Client: An asparagine in one of the target's loops sits against several antibody side chains at once. What should surround it, and the rest of the site?

The target is an ArsR-family transcriptional regulator from an unclassified Parcubacteria group organism: MNRTTIDVKKVRRYLSAIAQPVRLDILLMLKGGELCVCDIYSALNISQNLTSHHLSVLTELGLLTSRKVGVKMLYSRDEKVLRACQTALSTLMTKDNSAVHMTTKKKCSISC

The starting antibody Fv is: VH: EVQLQESGPSLVKPSQTLSLTCSVTGDSISSRAWSWIRKFPGNKLEYMGYINDSGSTYYHPSLKSRISITRDTSKNQYYLQLNSVTTEDTATYYCASSQGSVWGAGTTVTVSS VL: DIVLTQSPATLSVTPGDSVSLSCRASQSVKAVLHWYQQKSHESPRLLIKYGQFLESGIPSRFSGSGSGTDFTLSINSVETEDFGMYFCQQTSSRPFTFGGGTKLEIK

This is the structural model for those sequences.
Amino acid sequence: MNRTTIDVKKVRRYLSAIAQPVRLDILLMLKGGELCVCDIYSALNISQNLTSHHLSVLTELGLLTSRKVGVKMLYSRDEKVLRACQTALSTLMTKDNSAVHMTTKKKCSISC
Amino acid sequence: EVQLQESGPSLVKPSQTLSLTCSVTGDSISSRAWSWIRKFPGNKLEYMGYINDSGSTYYHPSLKSRISITRDTSKNQYYLQLNSVTTEDTATYYCASSQGSVWGAGTTVTVSS
Amino acid sequence: DIVLTQSPATLSVTPGDSVSLSCRASQSVKAVLHWYQQKSHESPRLLIKYGQFLESGIPSRFSGSGSGTDFTLSINSVETEDFGMYFCQQTSSRPFTFGGGTKLEIK
Repeated sequence: MNRTTIDVKKVRRYLSAIAQPVRLDILLMLKGGELCVCDIYSALNISQNLTSHHLSVLTELGLLTSRKVGVKMLYSRDEKVLRACQTALSTLMTKDNSAVHMTTKKKCSISC
Repeated sequence: EVQLQESGPSLVKPSQTLSLTCSVTGDSISSRAWSWIRKFPGNKLEYMGYINDSGSTYYHPSLKSRISITRDTSKNQYYLQLNSVTTEDTATYYCASSQGSVWGAGTTVTVSS
Repeated sequence: DIVLTQSPATLSVTPGDSVSLSCRASQSVKAVLHWYQQKSHESPRLLIKYGQFLESGIPSRFSGSGSGTDFTLSINSVETEDFGMYFCQQTSSRPFTFGGGTKLEIK
């Protein structure tokens, strides 16, 4: 499996989702473990519909997981996916100095 | 720049209604949630409640029978009403943005005969 | 209600000292704890959100740590403008509650 292969569209979607202030707050509050949607909604002080929208965006990308316990919906971070996102971003932002392939970038012949 | 300023009476008689206004500049009042917090003599802080971006409210259970938080989007203001006040409601009252990033200067209200 | 107990109640220090302020919750607030500063005759100022994340414009000498029930606010090399009251707040569960505060004062 090629570790240097990056799905650029996926990284773009992760960054877009995380950059939104409400969704960033959701990720920060969940660092301490799972919360029910009621507690997330209360901590954000916004409407339940808007909270559910942001949770849906994060869940569709796999950044959050959910489970139902009775009438409550509990959300938590998917730490494996977050670690994969971190790795992909780090790879994208790191200059590549690979010399594994013979470079075809030899300058055009200087003749003259 | 978001700025908040409380206004209202500094003295209210027992059994009357305390009414405070928070004027918001630099942001639309319907873009986020807004809170009322009070600080009693002796430095005890109490979170009284909020009004969110959809106009829905939350109130501290001990105040729920007496408190009302409302807003007027055309004036970019939100309001606190606290009915049937007693001397125990003497405090400095603050308006604040929902996550506590911006606070008003506070207004001290004394409840006394 | 979740009770937040702050200790010490008063901390007397000389500018340049490094200090730690404690906030202990009666039950887990997970990561949903915030720190405020309130100087004399001023409104509260948010310093740290969610236990460890500095609010914009807050000096890097402030830091936070902890999760669950035990949280610490640290000030590395106290400056003269840092004296005042410090409060923790939880918004993990309604009703939202504040600690009783720690007064940071000049020795």

Consultant: That is target Asn45, with each chain numbered sequentially. Antibody residues are marked heavy-chain or light-chain; all others are the target's. Every structure and outcome here is computed, not measured at the bench.

Client: What about light-chain Ala31 to Val and Phe53 to Thr? The alanine grazes Leu28, Met29, Lys31 and Gly32; the phenylalanine rests against Leu28 and Lys31.

Consultant: The pair ranks lower than the starting design, which remains the parent. Valine settles against Met29 and Gly32, but threonine keeps only Leu28. Losing the ring may outweigh that gain.

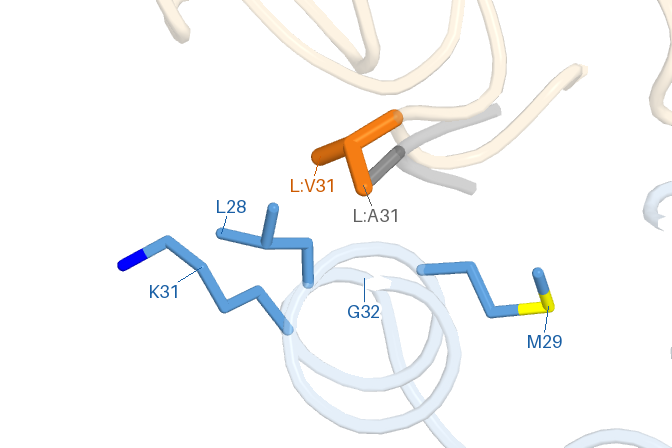
Light-chain Ala31 to Val near target Leu28, Met29, Lys31 and Gly32, with the old side chain gray, the new one orange and the target blue. Only one of the repeated predictions is pictured each time, with dashes for its possible hydrogen bonds; the text counts only contacts that most of the models share.

Client: And heavy-chain Asp53 to Thr with light-chain Tyr50 to Ser? The aspartate touches Ile46 and hydrogen-bonds to the Ser47 backbone; the tyrosine spans Asp25, Leu28 and Met29.

Consultant: This is predicted to destabilize the complex severely. No reliable binding arrangement emerges, so neither mutation can be singled out.

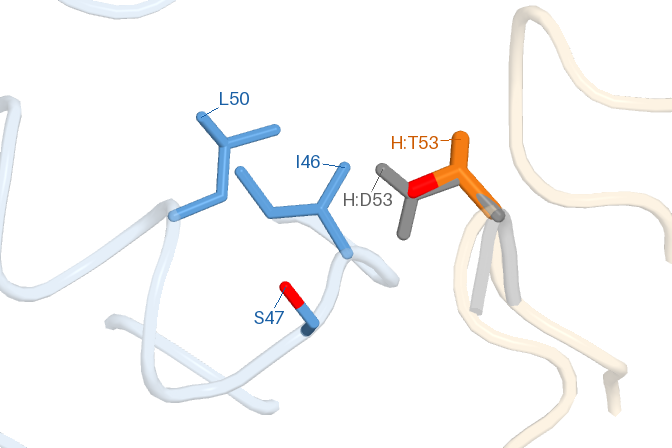
Heavy-chain Asp53 to Thr, laid onto the parent's pose, near target Ile46, Ser47 and Leu50.

Client: Suppose light-chain Tyr50 goes to Arg, and light-chain Phe96, which contacts Ser42, to Val?

Consultant: That comes out far behind in the prediction, again with no dependable pose. Arginine might seem suited to Asp25, but removing both rings probably sacrifices too much packing.

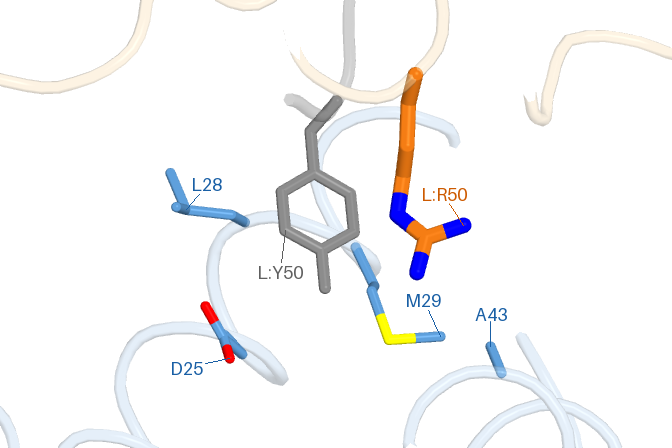
Light-chain Tyr50 to Arg near target Asp25, Leu28, Met29 and Ala43.

Client: How about light-chain Val32 to Leu and Phe96 to His? They touch Met29 and Ser42, respectively.

Consultant: The modelled interface improves, and this becomes the parent. Leucine keeps Met29 and reaches Ala43. Histidine also meets Ala43 and hydrogen-bonds to the Ser42 backbone, which phenylalanine's ring cannot do. Heavy-chain Tyr47 gains a bond to Asn45, although light-chain Arg94 loses its bond to Ser42. Both mutations may contribute.

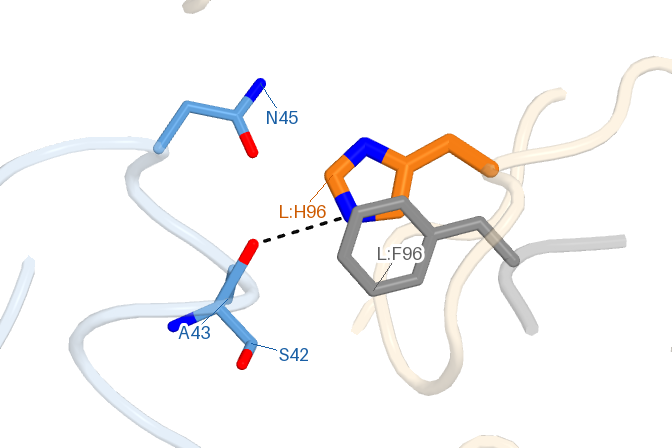
Light-chain Phe96 to His near target Ser42, Ala43 and Asn45.

Client: What if light-chain Ala31 to Val returns alongside light-chain Arg94 to Gln? The alanine now skims Met29 and Gly32, and the arginine leans on Ser42.

Consultant: Together they are predicted to boost binding, and both carry forward. Valine fills the space by Met29 and Gly32, while glutamine's amide bonds to Asn45 and the Ser42 backbone. Valine's presence here suggests that threonine was the liability in the first step.

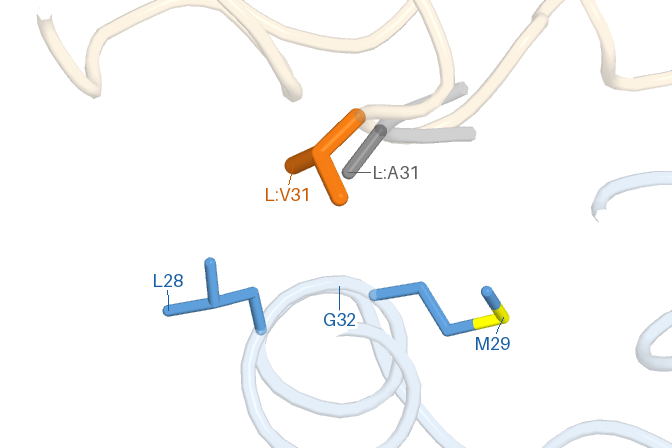
Light-chain Ala31 to Val near target Leu28, Met29 and Gly32.

Client: Heavy-chain Tyr50 lies against Asn45, and heavy-chain Asn52 against Ile46. What about Tyr50 to Thr and Asn52 to Ala?

Consultant: The modelled interface deteriorates sharply. Threonine hydrogen-bonds to Asn45 and alanine still touches Ile46, but heavy-chain Ser98 loses Asn45. Smaller side chains may enclose this loop less well.

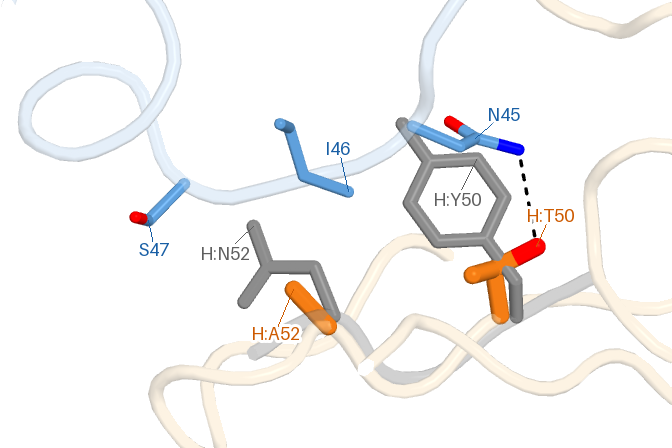
Heavy-chain Tyr50 to Thr and Asn52 to Ala near target Asn45, Ile46 and Ser47.

Client: And light-chain Lys30 to Phe with Lys49 to Tyr? The first contacts Leu35; the second forms a salt bridge with Asp25.

Consultant: They rank lower. The new rings merely brush Leu35 and Leu28, respectively. Light-chain Tyr50 picks up a hydrogen bond to Asp25, apparently too little to replace the charge pair.

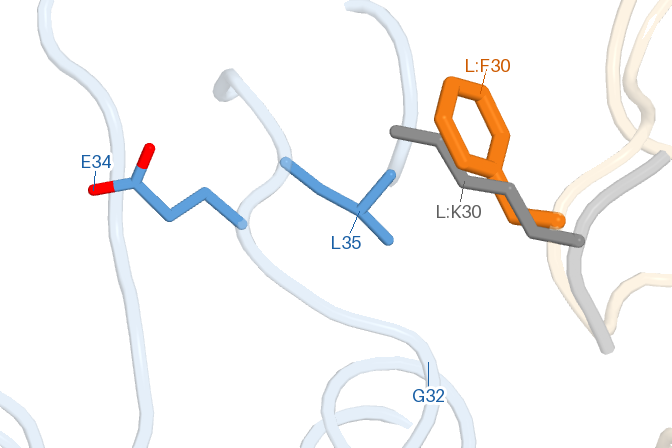
Light-chain Lys30 to Phe near target Gly32, Glu34 and Leu35.

Client: What of heavy-chain Gln99 to Ser and light-chain Phe53 to Val? The glutamine touches Leu44 and bonds to its backbone; the ring covers Leu28 and Lys31.

Consultant: The combination is predicted to diminish binding. Valine keeps both neighbours, but serine makes no lasting contact, probably being too short. Light-chain Val31 also slips off Met29 and Gly32.

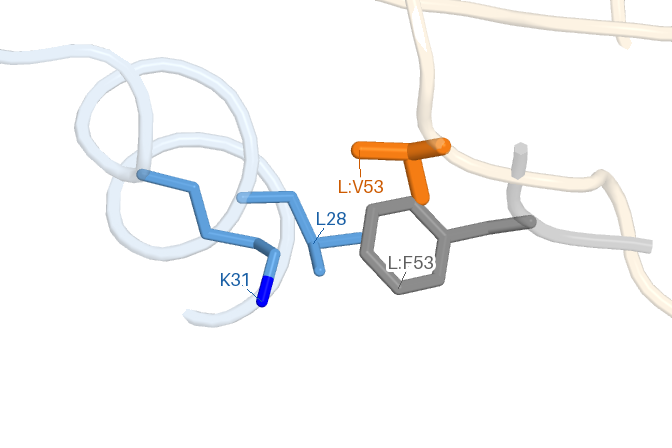
Light-chain Phe53 to Val near target Leu28 and Lys31.

Client: Consider light-chain Tyr50 to Lys and Gln94 to Tyr, replacing the ring over Asp25, Leu28 and Met29 and the amide bonded to Ser42 and Asn45.

Consultant: This ranks far lower, and the antibody finds no convincing placement. Disturbing both patches together may leave too little to anchor it.

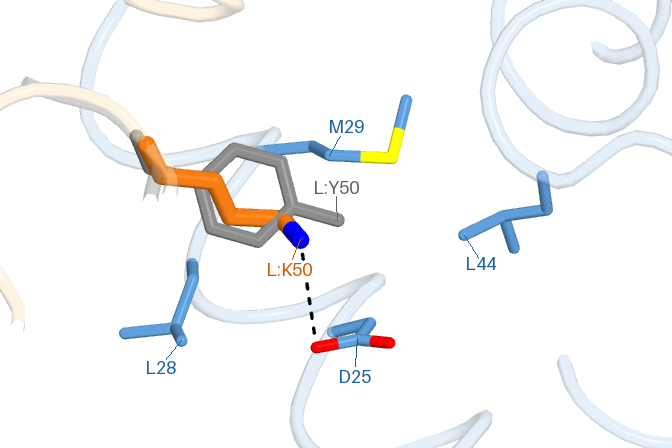
Light-chain Tyr50 to Lys near target Asp25, Leu28, Met29 and Leu44.

Client: Back at the lysines facing Leu35 and Asp25, what about light-chain Lys30 to Asn and Lys49 to Arg?

Consultant: Predicted binding is essentially unchanged, so the parent stays. Asparagine trades Leu35 for Gly32, bonding to its backbone. Arginine preserves the Asp25 salt bridge, suggesting that either positive side chain serves.

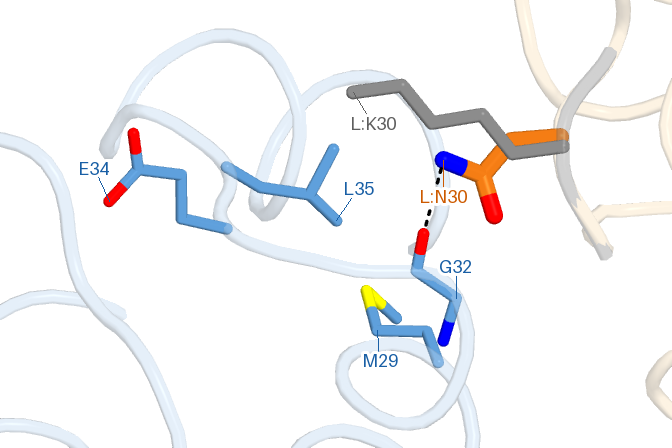
Light-chain Lys30 to Asn near target Met29, Gly32, Glu34 and Leu35.

Client: Heavy-chain Ser35 and Ser54 only graze Asn45 and Ser47, respectively. How do Ser35 to Leu and Ser54 to His fare?

Consultant: They come out behind in the prediction. Neither gets a closer hold, while neighbouring heavy-chain residues lose contacts with Asn45, Ile46 and Leu50. The added bulk may displace them.

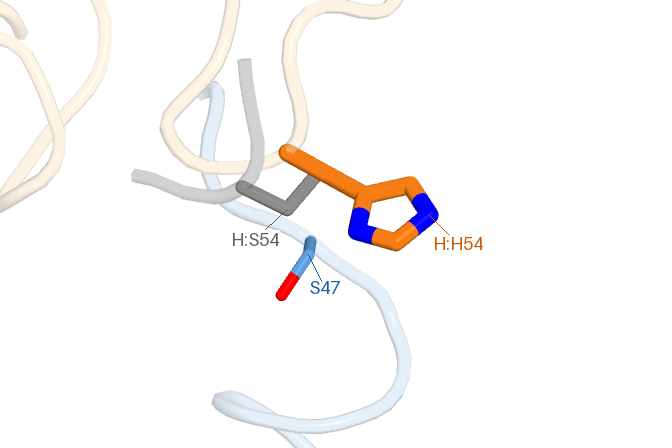
Heavy-chain Ser54 to His near target Ser47.

Client: What about heavy-chain Ala33 to Ser, with light-chain Gln94 back to Arg? The alanine touches Asn45; the glutamine bonds to Asn45 and Ser42.

Consultant: The ranking holds about level, and the parent is retained. Serine adds a bond to the Asn45 backbone, while arginine simply rests against Ser42. Gain and loss may cancel, or neither may matter much.

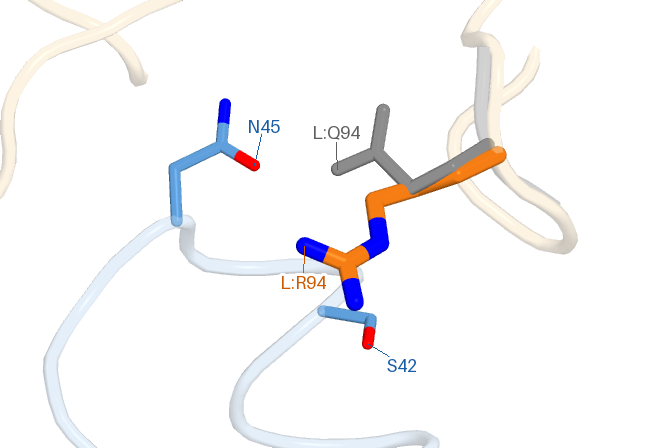
Light-chain Gln94 to Arg near target Ser42 and Asn45.

Client: And light-chain Tyr50 to Thr with Phe53 to Leu? Between them, those rings cover Asp25, Leu28, Met29 and Lys31.

Consultant: Binding is predicted to diminish greatly. Leucine retains Leu28 and Lys31, but threonine reaches only Met29, which light-chain Val31 loses. The tyrosine's broad coverage of this helix is probably what is missed.

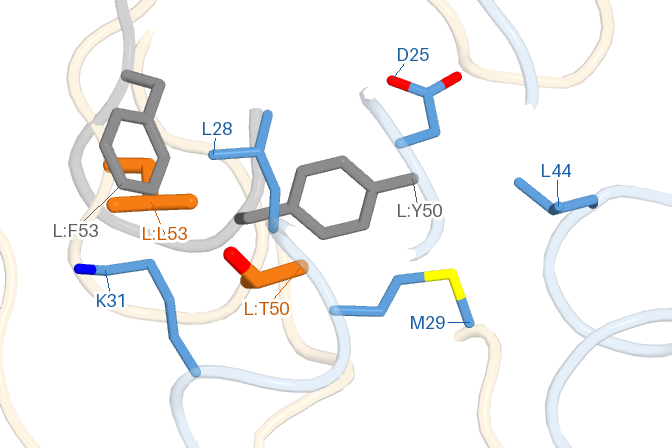
Light-chain Tyr50 to Thr and Phe53 to Leu near target Asp25, Leu28, Met29 and Lys31.

Client: Take heavy-chain Tyr50 to Trp, at Asn45, and light-chain Tyr50 to Asp, at Asp25, Leu28 and Met29. What happens?

Consultant: The modelled interface deteriorates badly. Tryptophan hydrogen-bonds to Asn45, but aspartate keeps only Met29, and light-chain Lys49 loses its salt bridge. Besides covering less surface, the new acid plausibly repels Asp25.

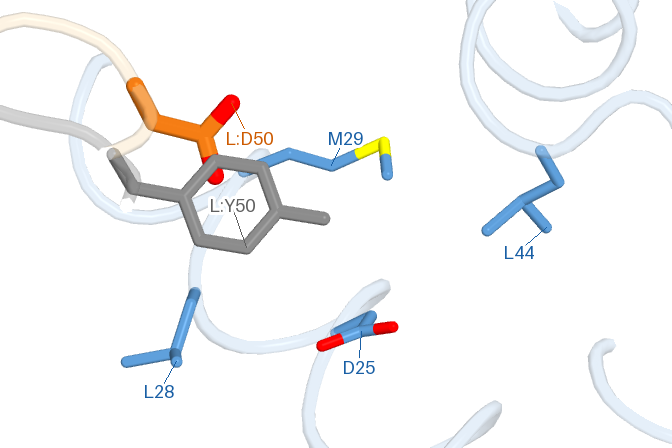
Light-chain Tyr50 to Asp near target Asp25, Leu28, Met29 and Leu44.

Client: How about heavy-chain Asn52 to Gln and Ser98 to Thr, which contact Ile46 and Asn45, respectively?

Consultant: The parent ranks higher. Glutamine reaches Asn45 and bonds to the Ile46 backbone, and threonine keeps Asn45. However, heavy-chain Ala33 loses Asn45, heavy-chain Asp53 loses Leu50, and light-chain Gln94 loses its Ser42 bond. Larger residues may nudge the target loop away.

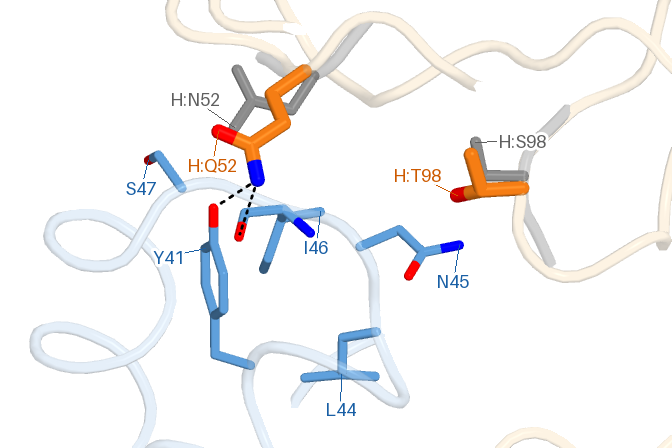
Heavy-chain Asn52 to Gln and Ser98 to Thr near target Leu44, Asn45, Ile46 and Ser47.

Client: And heavy-chain Asn52 to His, beside Ile46, with heavy-chain Ser54 to Glu, where serine skims Ser47?

Consultant: These are predicted to destabilize the complex substantially. Histidine touches Tyr41, Ile46 and Ser47 and bonds to the Ile46 backbone; glutamate meets Ser47. Yet heavy-chain Asp53 loses Leu50 and a Ser47 bond, and light-chain Gln94 its Ser42 bond. The new contacts seem to come at the expense of more useful ones.

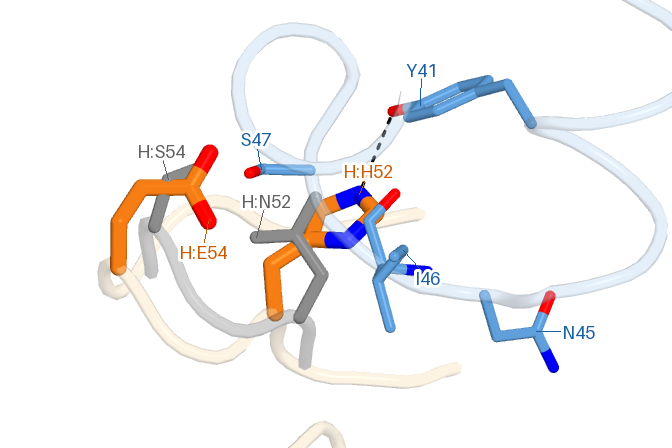
Heavy-chain Asn52 to His and Ser54 to Glu near target Tyr41, Asn45, Ile46 and Ser47.

Client: What about light-chain Lys49 to Tyr and Phe53 to Arg? The lysine pairs with Asp25; the ring lies against Leu28 and Lys31.

Consultant: That variant ranks lower. Tyrosine gives up the salt bridge and hardly reaches Leu28, while arginine puts positive charge against Lys31. Both changes look electrostatically unfavourable, and heavy-chain Asp53 also loses its Ser47 bonds.

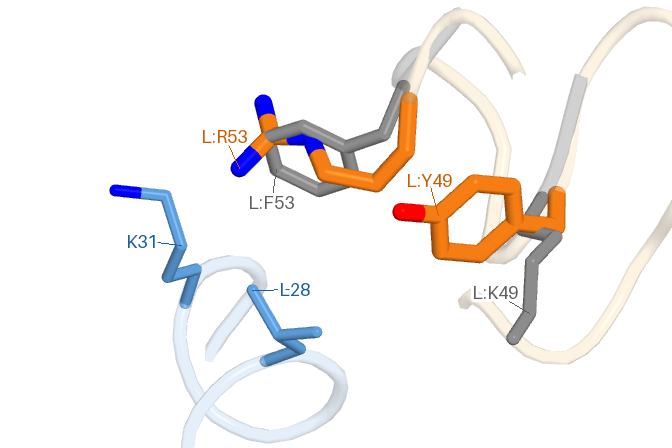
Light-chain Phe53 to Arg and Lys49 to Tyr near target Leu28 and Lys31, with the old binder laid onto the new pose.

Client: And heavy-chain Tyr58 to Gly with light-chain Gln52 to Asp? The tyrosine has no consistent target contact, and the glutamine just brushes Lys31.

Consultant: The pair comes out ahead in the prediction and becomes the parent. Aspartate forms a salt bridge with Lys31, though light-chain Phe53 loses touch with that lysine. The charge pair is the likely reason; glycine makes no stable contact, so any contribution from it is unexplained.

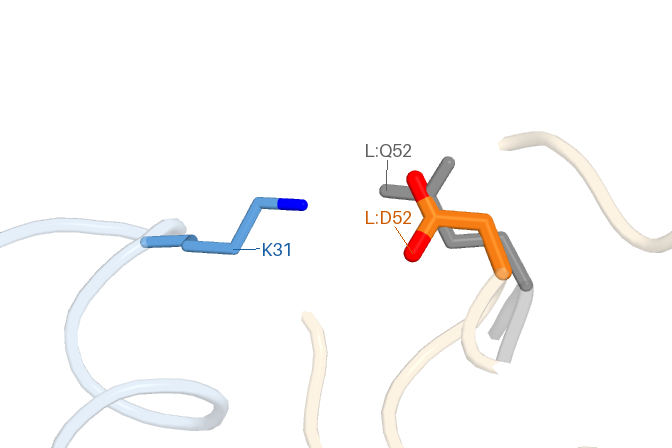
Light-chain Gln52 to Asp near target Lys31.

Client: Which design is best overall?

Consultant: That latest parent, which ranks far higher than the start and has a confidently predicted interface. It carries heavy-chain Gly58 and light-chain Val31, Leu32, Asp52, Gln94 and His96: VH: EVQLQESGPSLVKPSQTLSLTCSVTGDSISSRAWSWIRKFPGNKLEYMGYINDSGSTGYHPSLKSRISITRDTSKNQYYLQLNSVTTEDTATYYCASSQGSVWGAGTTVTVSS VL: DIVLTQSPATLSVTPGDSVSLSCRASQSVKVLLHWYQQKSHESPRLLIKYGDFLESGIPSRFSGSGSGTDFTLSINSVETEDFGMYFCQQTSSQPHTFGGGTKLEIK

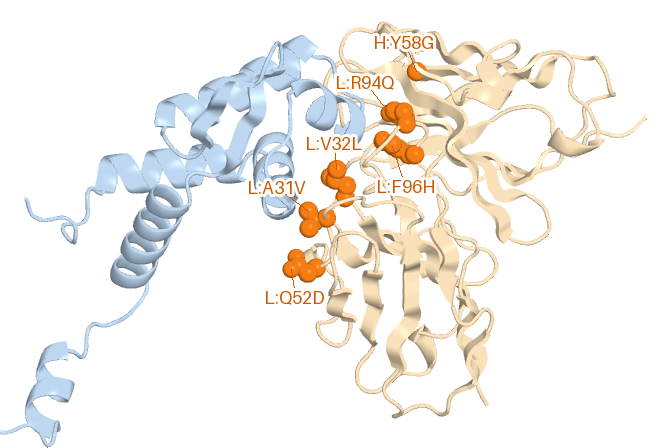
The final complex, with the target pale blue, the binder pale orange and side chains that differ from the start as orange spheres.

Client: So what does this target want from a binder?

Consultant: Over the helix bearing Leu28 and Met29, the predictions favor aromatic cover from light-chain Tyr50 and Phe53, with hydrophobic support from light-chain Val31 and Leu32. Every variant replacing that tyrosine falls far behind, though always with a second mutation. The flanking charges call for their opposites: lysine or arginine at light-chain 49 for Asp25, and aspartate at light-chain 52 for Lys31.

From Ser42 to Ser47, the predictions favor well-fitted hydrogen-bonding side chains: light-chain His96 and Gln94 at Ser42, heavy-chain Gln99 at Leu44, heavy-chain Tyr47 and light-chain Gln94 at Asn45, and heavy-chain Asp53 at Ser47. Heavy-chain Tyr50 and Asn52 supply packing against Asn45 and Ile46.

They disfavor like charges near Asp25 or Lys31, extra bulk around heavy-chain 52 and 54, and new hydrogen bonds gained by giving up existing packing.